The target was phosphoribosyl-AMP cyclohydrolase.

Target sequence: MDLKFDEKGLVTAVVTDSRTAELLMVAHMNAEAYAKTLETRETHFWSRSRQELWHKGATSGNTMKVVEVHVDCDKDAVWLKVEPAGPACHTGARTCFFTQVG

Starting nanobody, numbered sequentially along the chain: EVQLVESGGGVVQPGGSLRLSCAASGFTLSDYGGYWYRQAAGIERELIASILTTGRTLYVDSVKGRFTISRDNSENTMYLQMNSLRAEDTGLYYCTASRLLTSPENYGKYEKYWGQGTLVTVSS

Here is the predicted structure of the unmutated complex.
Amino acid sequence: MDLKFDEKGLVTAVVTDSRTAELLMVAHMNAEAYAKTLETRETHFWSRSRQELWHKGATSGNTMKVVEVHVDCDKDAVWLKVEPAGPACHTGARTCFFTQVG
Amino acid sequence: EVQLVESGGGVVQPGGSLRLSCAASGFTLSDYGGYWYRQAAGIERELIASILTTGRTLYVDSVKGRFTISRDNSENTMYLQMNSLRAEDTGLYYCTASRLLTSPENYGKYEKYWGQGTLVTVSS
Repeated sequence: MDLKFDEKGLVTAVVTDSRTAELLMVAHMNAEAYAKTLETRETHFWSRSRQELWHKGATSGNTMKVVEVHVDCDKDAVWLKVEPAGPACHTGARTCFFTQVG
Repeated sequence: EVQLVESGGGVVQPGGSLRLSCAASGFTLSDYGGYWYRQAAGIERELIASILTTGRTLYVDSVKGRFTISRDNSENTMYLQMNSLRAEDTGLYYCTASRLLTSPENYGKYEKYWGQGTLVTVSS
């Protein structure tokens, strides 16, 4: 499935645990990140702050194996159902959503 | 020696066609994801077409419907058929091949090869 990338060449990627449905992280993908995620079945993102391709977990070993890839009806967002090898957040937390404000 | 060599670039009129070739030697191309990038003057290199090891193809909007990526495993070569060419397609075209290394000592690293580029000029 080809995606509709925005003006900056990006789509939103939403990542959930395939077993528990827990929201793990939200990130962005460019065309290369999307292609490499599909090819390797490991999540790749585009880092807006570093302006570089990011293979999640490549250094730490906390990779996320892609089980399912879904595209929204407008083709501008991707939902990745994954099996995480370890914590999804760079802080060591299981998810990047560890602060509740409401 | 490991090489990717692009060929088939040249000068073509708007609306014309070119077929780019990317011949691999020293490795089996079908074991790698194959990719075409384009770099126009003053612009960063952009991915325009992909062919995965499964044979699945992906395109960016600016080329979809006009360009076709393919691979011939018997010739160890991938191709970019470019139809309905426009002035904005002018640029250097690079092929790449990459795969994620699977050995424990190299996990998370890519084996990546780049061609040297072939120039496509679309002008009347």

Nothing here was measured; every structure and every effect on binding was a computed prediction.

The S50R+G108F variant's predicted binding fell far short of the starting design's. Binder S50, in CDR2, had only grazed target A35, while G108, in CDR3, had lain just within reach of target H55 and A58. With both enlarged, the nanobody could no longer be placed reliably on the target. Crowding was a plausible cause, although the pair did not reveal which change was responsible. Neither was kept.

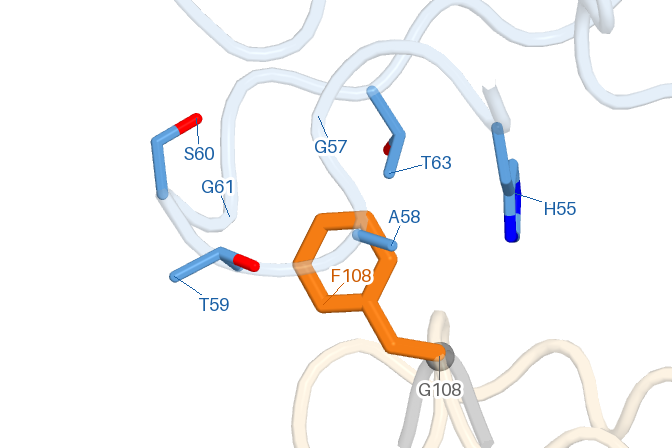
G108F overlaid on the earlier pose near target H55 and A58, with the old side chain gray, the new one orange and target residues blue. The close-ups each come from a single predicted structure, whose polar contacts are dashed; only those that persist from model to model count as bonds in the text.

Y35F gave a much worse predicted binder than the starting design. Binder Y35, in CDR1, had made light contact with target A35, K36 and E39, and the variant had no dependable pose. Phenylalanine retained the ring and lacked only the hydroxyl, which suggested a role for that polar group, but such faint contacts did not explain so large a loss. Tyrosine stayed.

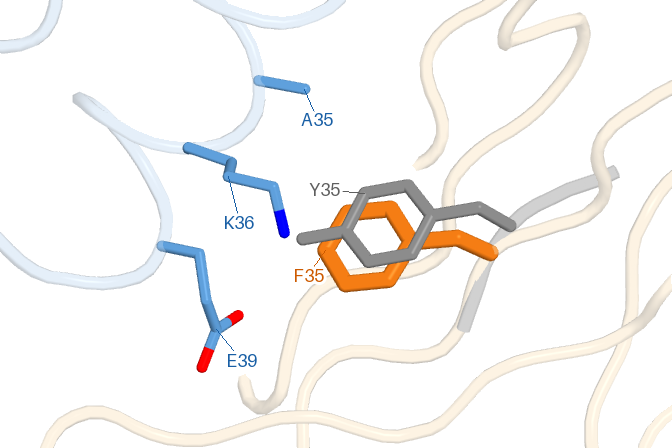
Y35F beside target A35, K36 and E39.

In the presence of L52N, modelled binding appeared greatly diminished relative to the start. Binder L52, in CDR2, had rested against L38 and E39 on a target helix; with asparagine, the arrangement of the complex became uncertain. A polar amide was probably a poor substitute for leucine against target L38 and the carbon chain of E39. The change was dropped.

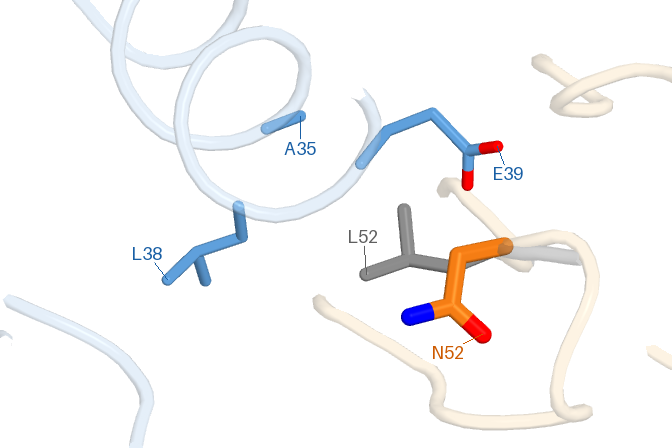
L52N overlaid on the earlier pose, with target A35, L38 and E39.

The Y110H+K112Y variant's computed affinity was far lower than that of the starting design. In CDR3, binder Y110 had lain against target K36, T40 and H44 and hydrogen-bonded to H44. Binder K112 had formed a salt bridge with target E32, though near the like charge of K36. No convincing pose remained. The shorter reach of histidine, the loss of the lysine's charge, or both could have accounted for this, and the starting design stood.

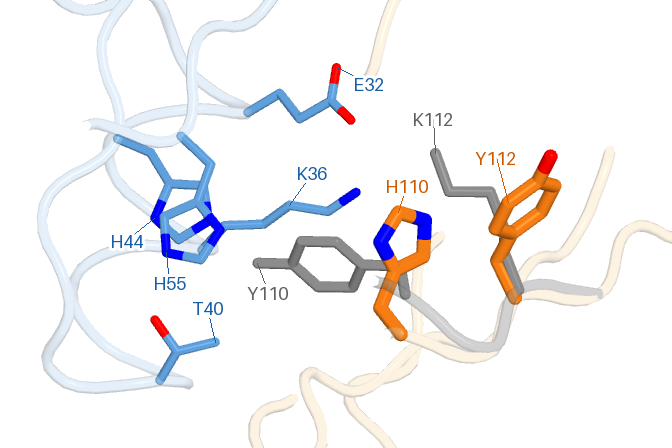
Y110H+K112Y overlaid on the earlier pose, with target E32, K36, T40 and H44.

The G33I variant outperformed the starting design in predicted binding. Binder G33, in CDR1, had scarcely reached target E39, whereas isoleucine packed against both K36 and E39. Lysine and glutamate carry their charges at the ends of carbon chains, and covering those chains with a nonpolar group probably supplied the gain. Elsewhere, binder L52 gained contact with target A35, binder Y37 lost its hydrogen bond to target E32, and binder Y110 lost its packing against target T40. G33I was carried forward.

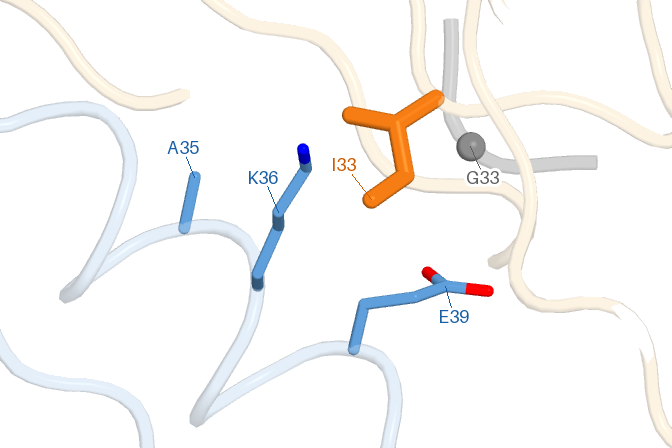
G33I beside target A35, K36 and E39.

D31E+R56E produced a better predicted binder than the G33I design. Binder position 31, in CDR1, had no persistent target contact with either side chain, and position 56, in CDR2, only brushed target M1 and L38 before and after. The contacts therefore did not explain the gain. A more negative binder surface might have helped, but neither change could be credited alone. Both joined G33I in the best design so far.

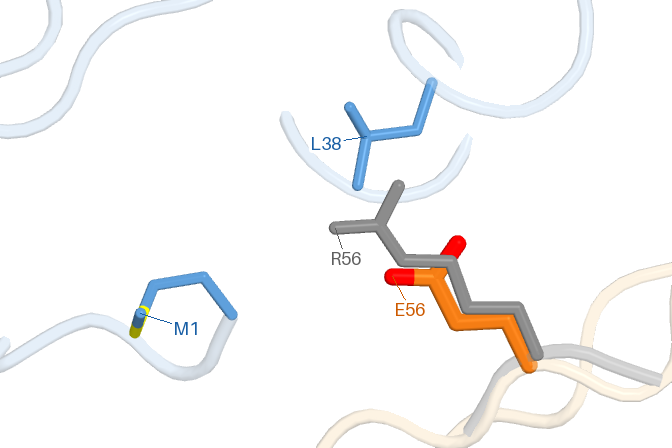
R56E beside target M1 and L38.

With S103T added, predicted binding appeared essentially unaffected. Neither serine nor threonine at this CDR3 position made lasting contact with the target, so the extra methyl group presumably had nothing to engage or obstruct. The best design so far retained serine.

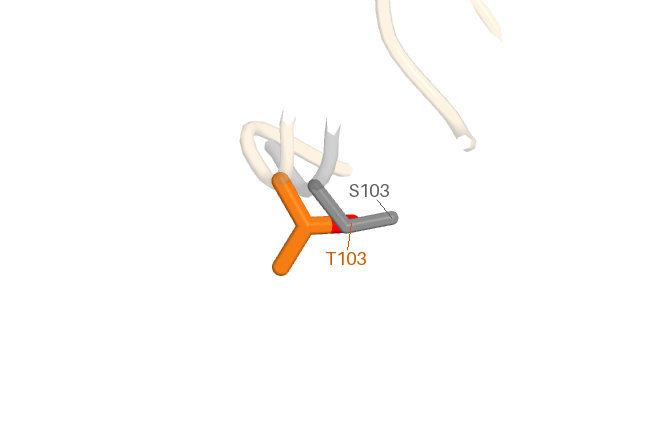
S103T, with no target residue close enough to be drawn.

The G108Y variant's predicted affinity was far below that of the best design so far. Where the binder's glycine had skimmed target H55 and A58, tyrosine left no reliable pose. This time position 108 had changed alone, showing that an aromatic ring there was enough to disrupt the modelled complex. Either space was short or the loop needed a backbone shape that only glycine readily adopts. Glycine was retained.

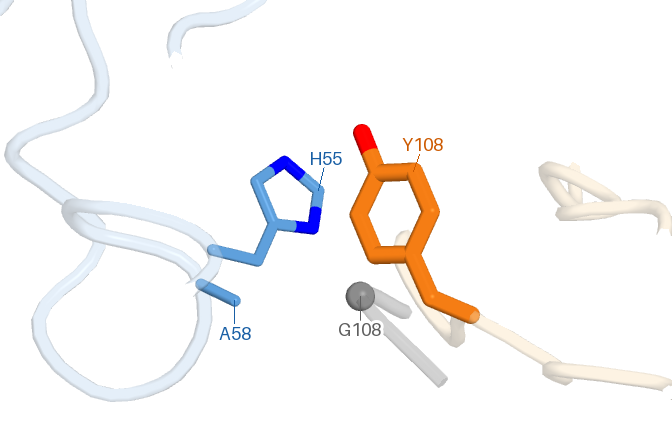
G108Y overlaid on the earlier pose, with target H55 and A58.

The S98T variant underperformed the best design so far in modelled binding. Serine and threonine at this CDR3 position both made only marginal contact with target K36, and binder Y35 even gained packing against target A35. These contacts offered no clear reason for the decline, although threonine's branch close to the backbone may have suited the loop less well. The change was discarded.

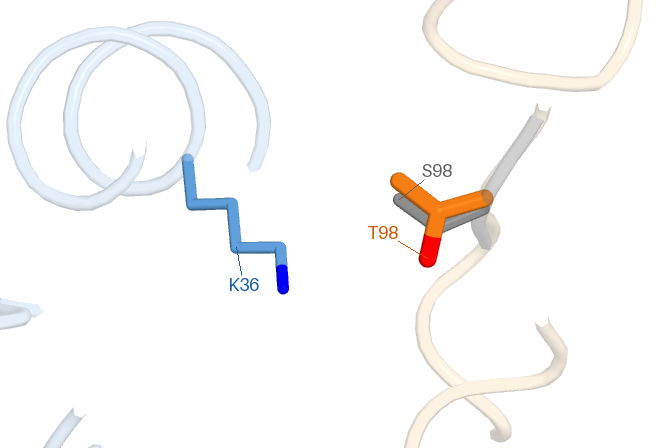
S98T beside target K36.

E56L+E105G made a worse predicted binder than the best design so far. Leucine at binder position 56 touched target M1 and L38 as lightly as glutamate had, so its nonpolar side chain brought no real packing. Position 105, in CDR3, had no stable target contact either way. Losing negative charge or loosening the loop with glycine might have mattered, but the effects could not be separated. Both glutamates stayed.

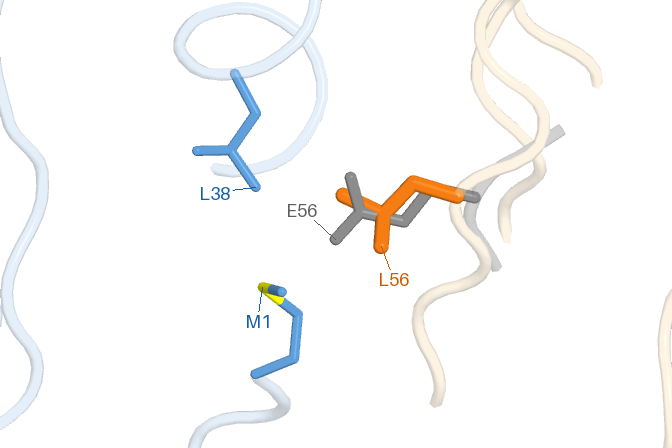
E56L beside target M1 and L38.

In the presence of L58I, computed binding appeared diminished against the best design so far. Both isomers at this CDR2 position packed against target Y34, A35 and L38. Binder K64 also ceased to lie near the like charge of target K75, which would hardly have been expected to hurt. The loss was thus not evident from the contacts; perhaps leucine's branching simply fitted the helix better. Leucine was kept.

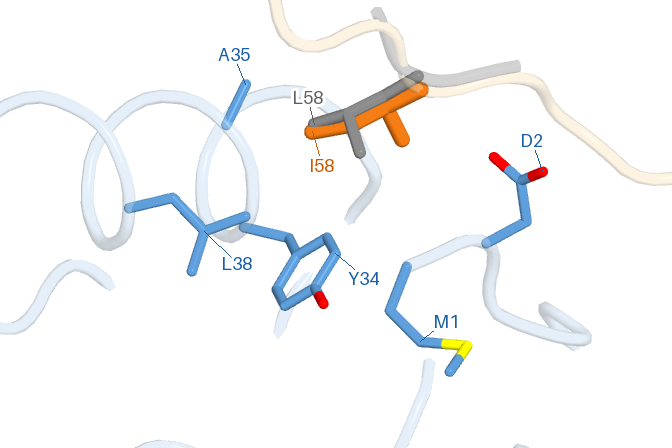
L58I beside target Y34, A35 and L38.

The G108L variant's expected affinity was much lower than that of the best design so far. Glycine's glancing approach to target H55 and A58 again gave way to an uncertain complex, and the change was rejected. Since leucine fared as badly as tyrosine, the difficulty probably lay in bulk or lost backbone freedom and was not peculiar to aromatic rings.

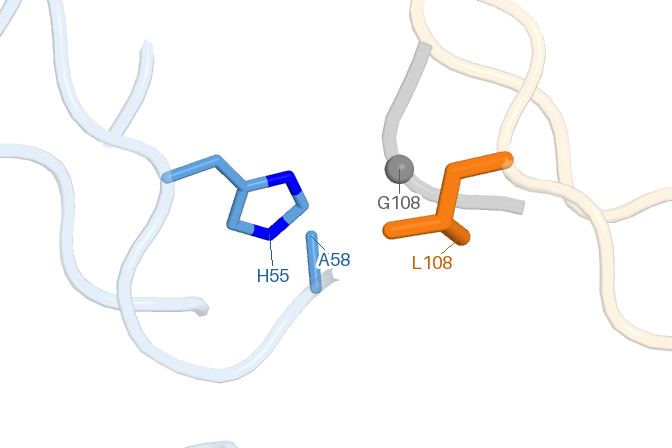
G108L overlaid on the earlier pose, with target H55 and A58.

The Y110R variant's predicted binding trailed that of the best design so far by a wide margin. Binder Y110 had packed against target K36 and H44 and hydrogen-bonded to H44, but the arginine variant could not be positioned with confidence. Arginine removed the aromatic ring and would have brought a positive charge near target K36, either of which could have been costly. Tyrosine remained.

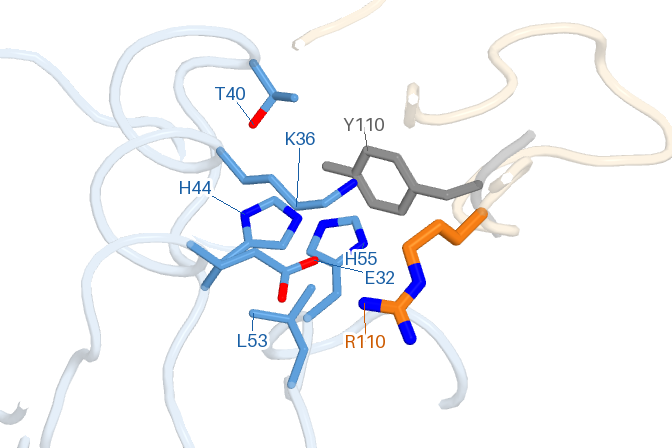
Y110R among target E32, K36, T40, H44 and H55.

E56D brought no appreciable change in predicted binding. The shorter aspartate gave up the binder glutamate's slight contact with target M1 and L38, suggesting that this contact contributed little. The result was compatible with charge mattering more than reach at position 56, without proving it. The best design so far kept E56.

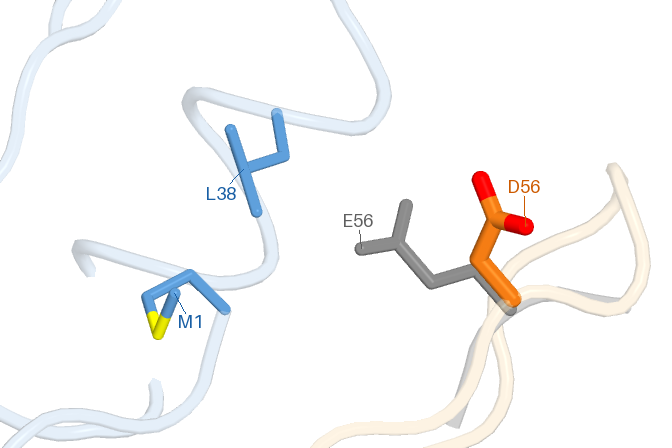
E56D with target M1 and L38.

With I33A+Y110A, modelled binding appeared sharply diminished relative to the best design so far. Binder I33 had covered target K36 and E39, and binder Y110 had engaged target K36 and H44. Trimming both to methyl groups left no trustworthy pose, probably because packing around K36 and the hydrogen bond to H44 were removed together. The share of each change was unknown, and neither was adopted.

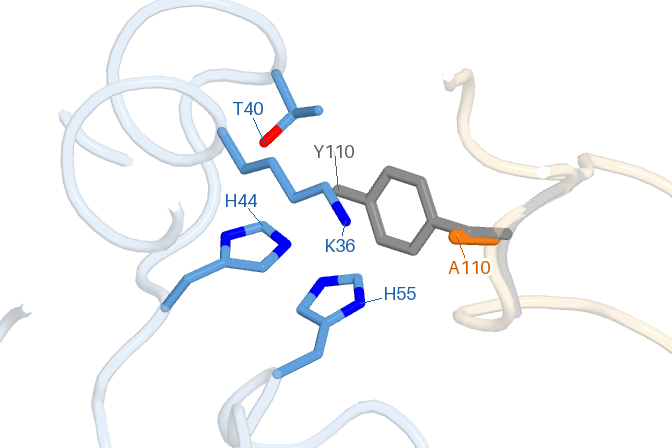
Y110A overlaid on the earlier pose, with target K36, T40, H44 and H55.

The S98D variant's predicted affinity was higher than that of the best design so far. Binder S98 had hardly reached target K36, whereas aspartate formed a salt bridge with it. The new carboxylate also lay near the like charge of target E32, but the attraction apparently outweighed that cost. Together with the decline seen for neutral threonine, this pointed to charge as the useful addition. S98D was kept.

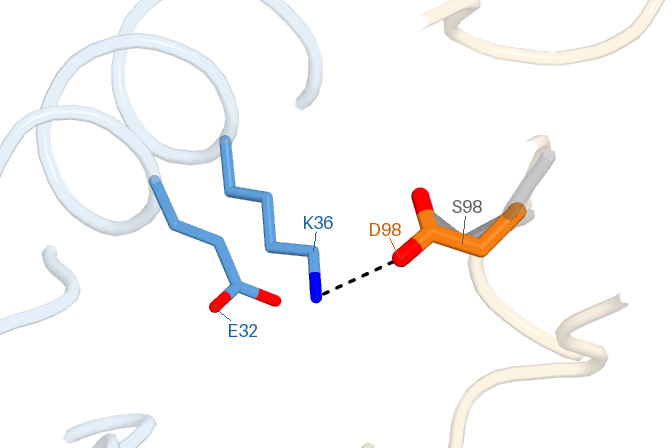
S98D beside target E32 and K36.

The best design overall was D31E+G33I+R56E+S98D, which had a confidently modelled interface and was predicted to bind far better than the starting nanobody.

Final sequence: EVQLVESGGGVVQPGGSLRLSCAASGFTLSEYIGYWYRQAAGIERELIASILTTGETLYVDSVKGRFTISRDNSENTMYLQMNSLRAEDTGLYYCTADRLLTSPENYGKYEKYWGQGTLVTVSS

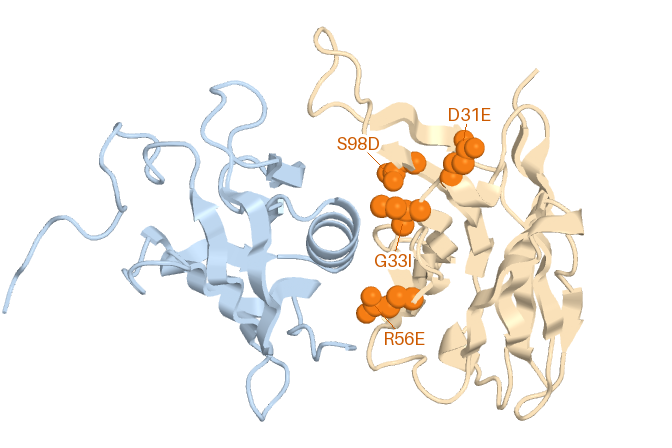
The whole final complex, with the target pale blue, the binder pale orange and the side chains that differ from the start as orange spheres.

The predictions favored a binder that covered the target's helical stretch from A31 to T40 with nonpolar side chains and met its charges with complementary groups. On the binder, that meant isoleucine at 33 against target K36 and E39, leucines at 52 and 58 around target A35 and L38, aspartate at 98 opposite target K36, and tyrosine at 110 for packing and a hydrogen bond to target H44. The final interface also drew on packing by binder L47, V60 and L100, hydrogen bonds from binder T53, Y59 and Y107 to target E39, D2 and E42, respectively, and salt bridges from binder K64 to target D2 and binder K112 to target E32, although none of these positions was varied alone. Either acidic residue served at binder position 56.

The changes the predictions most disfavored in the binder were a bulky residue in place of G108, removal of the Y35 hydroxyl, a polar amide at 52 and replacement of Y110. Even the conservative L58I and S98T were unfavorable, so chemical similarity alone was a poor guide to what this modelled interface would accept.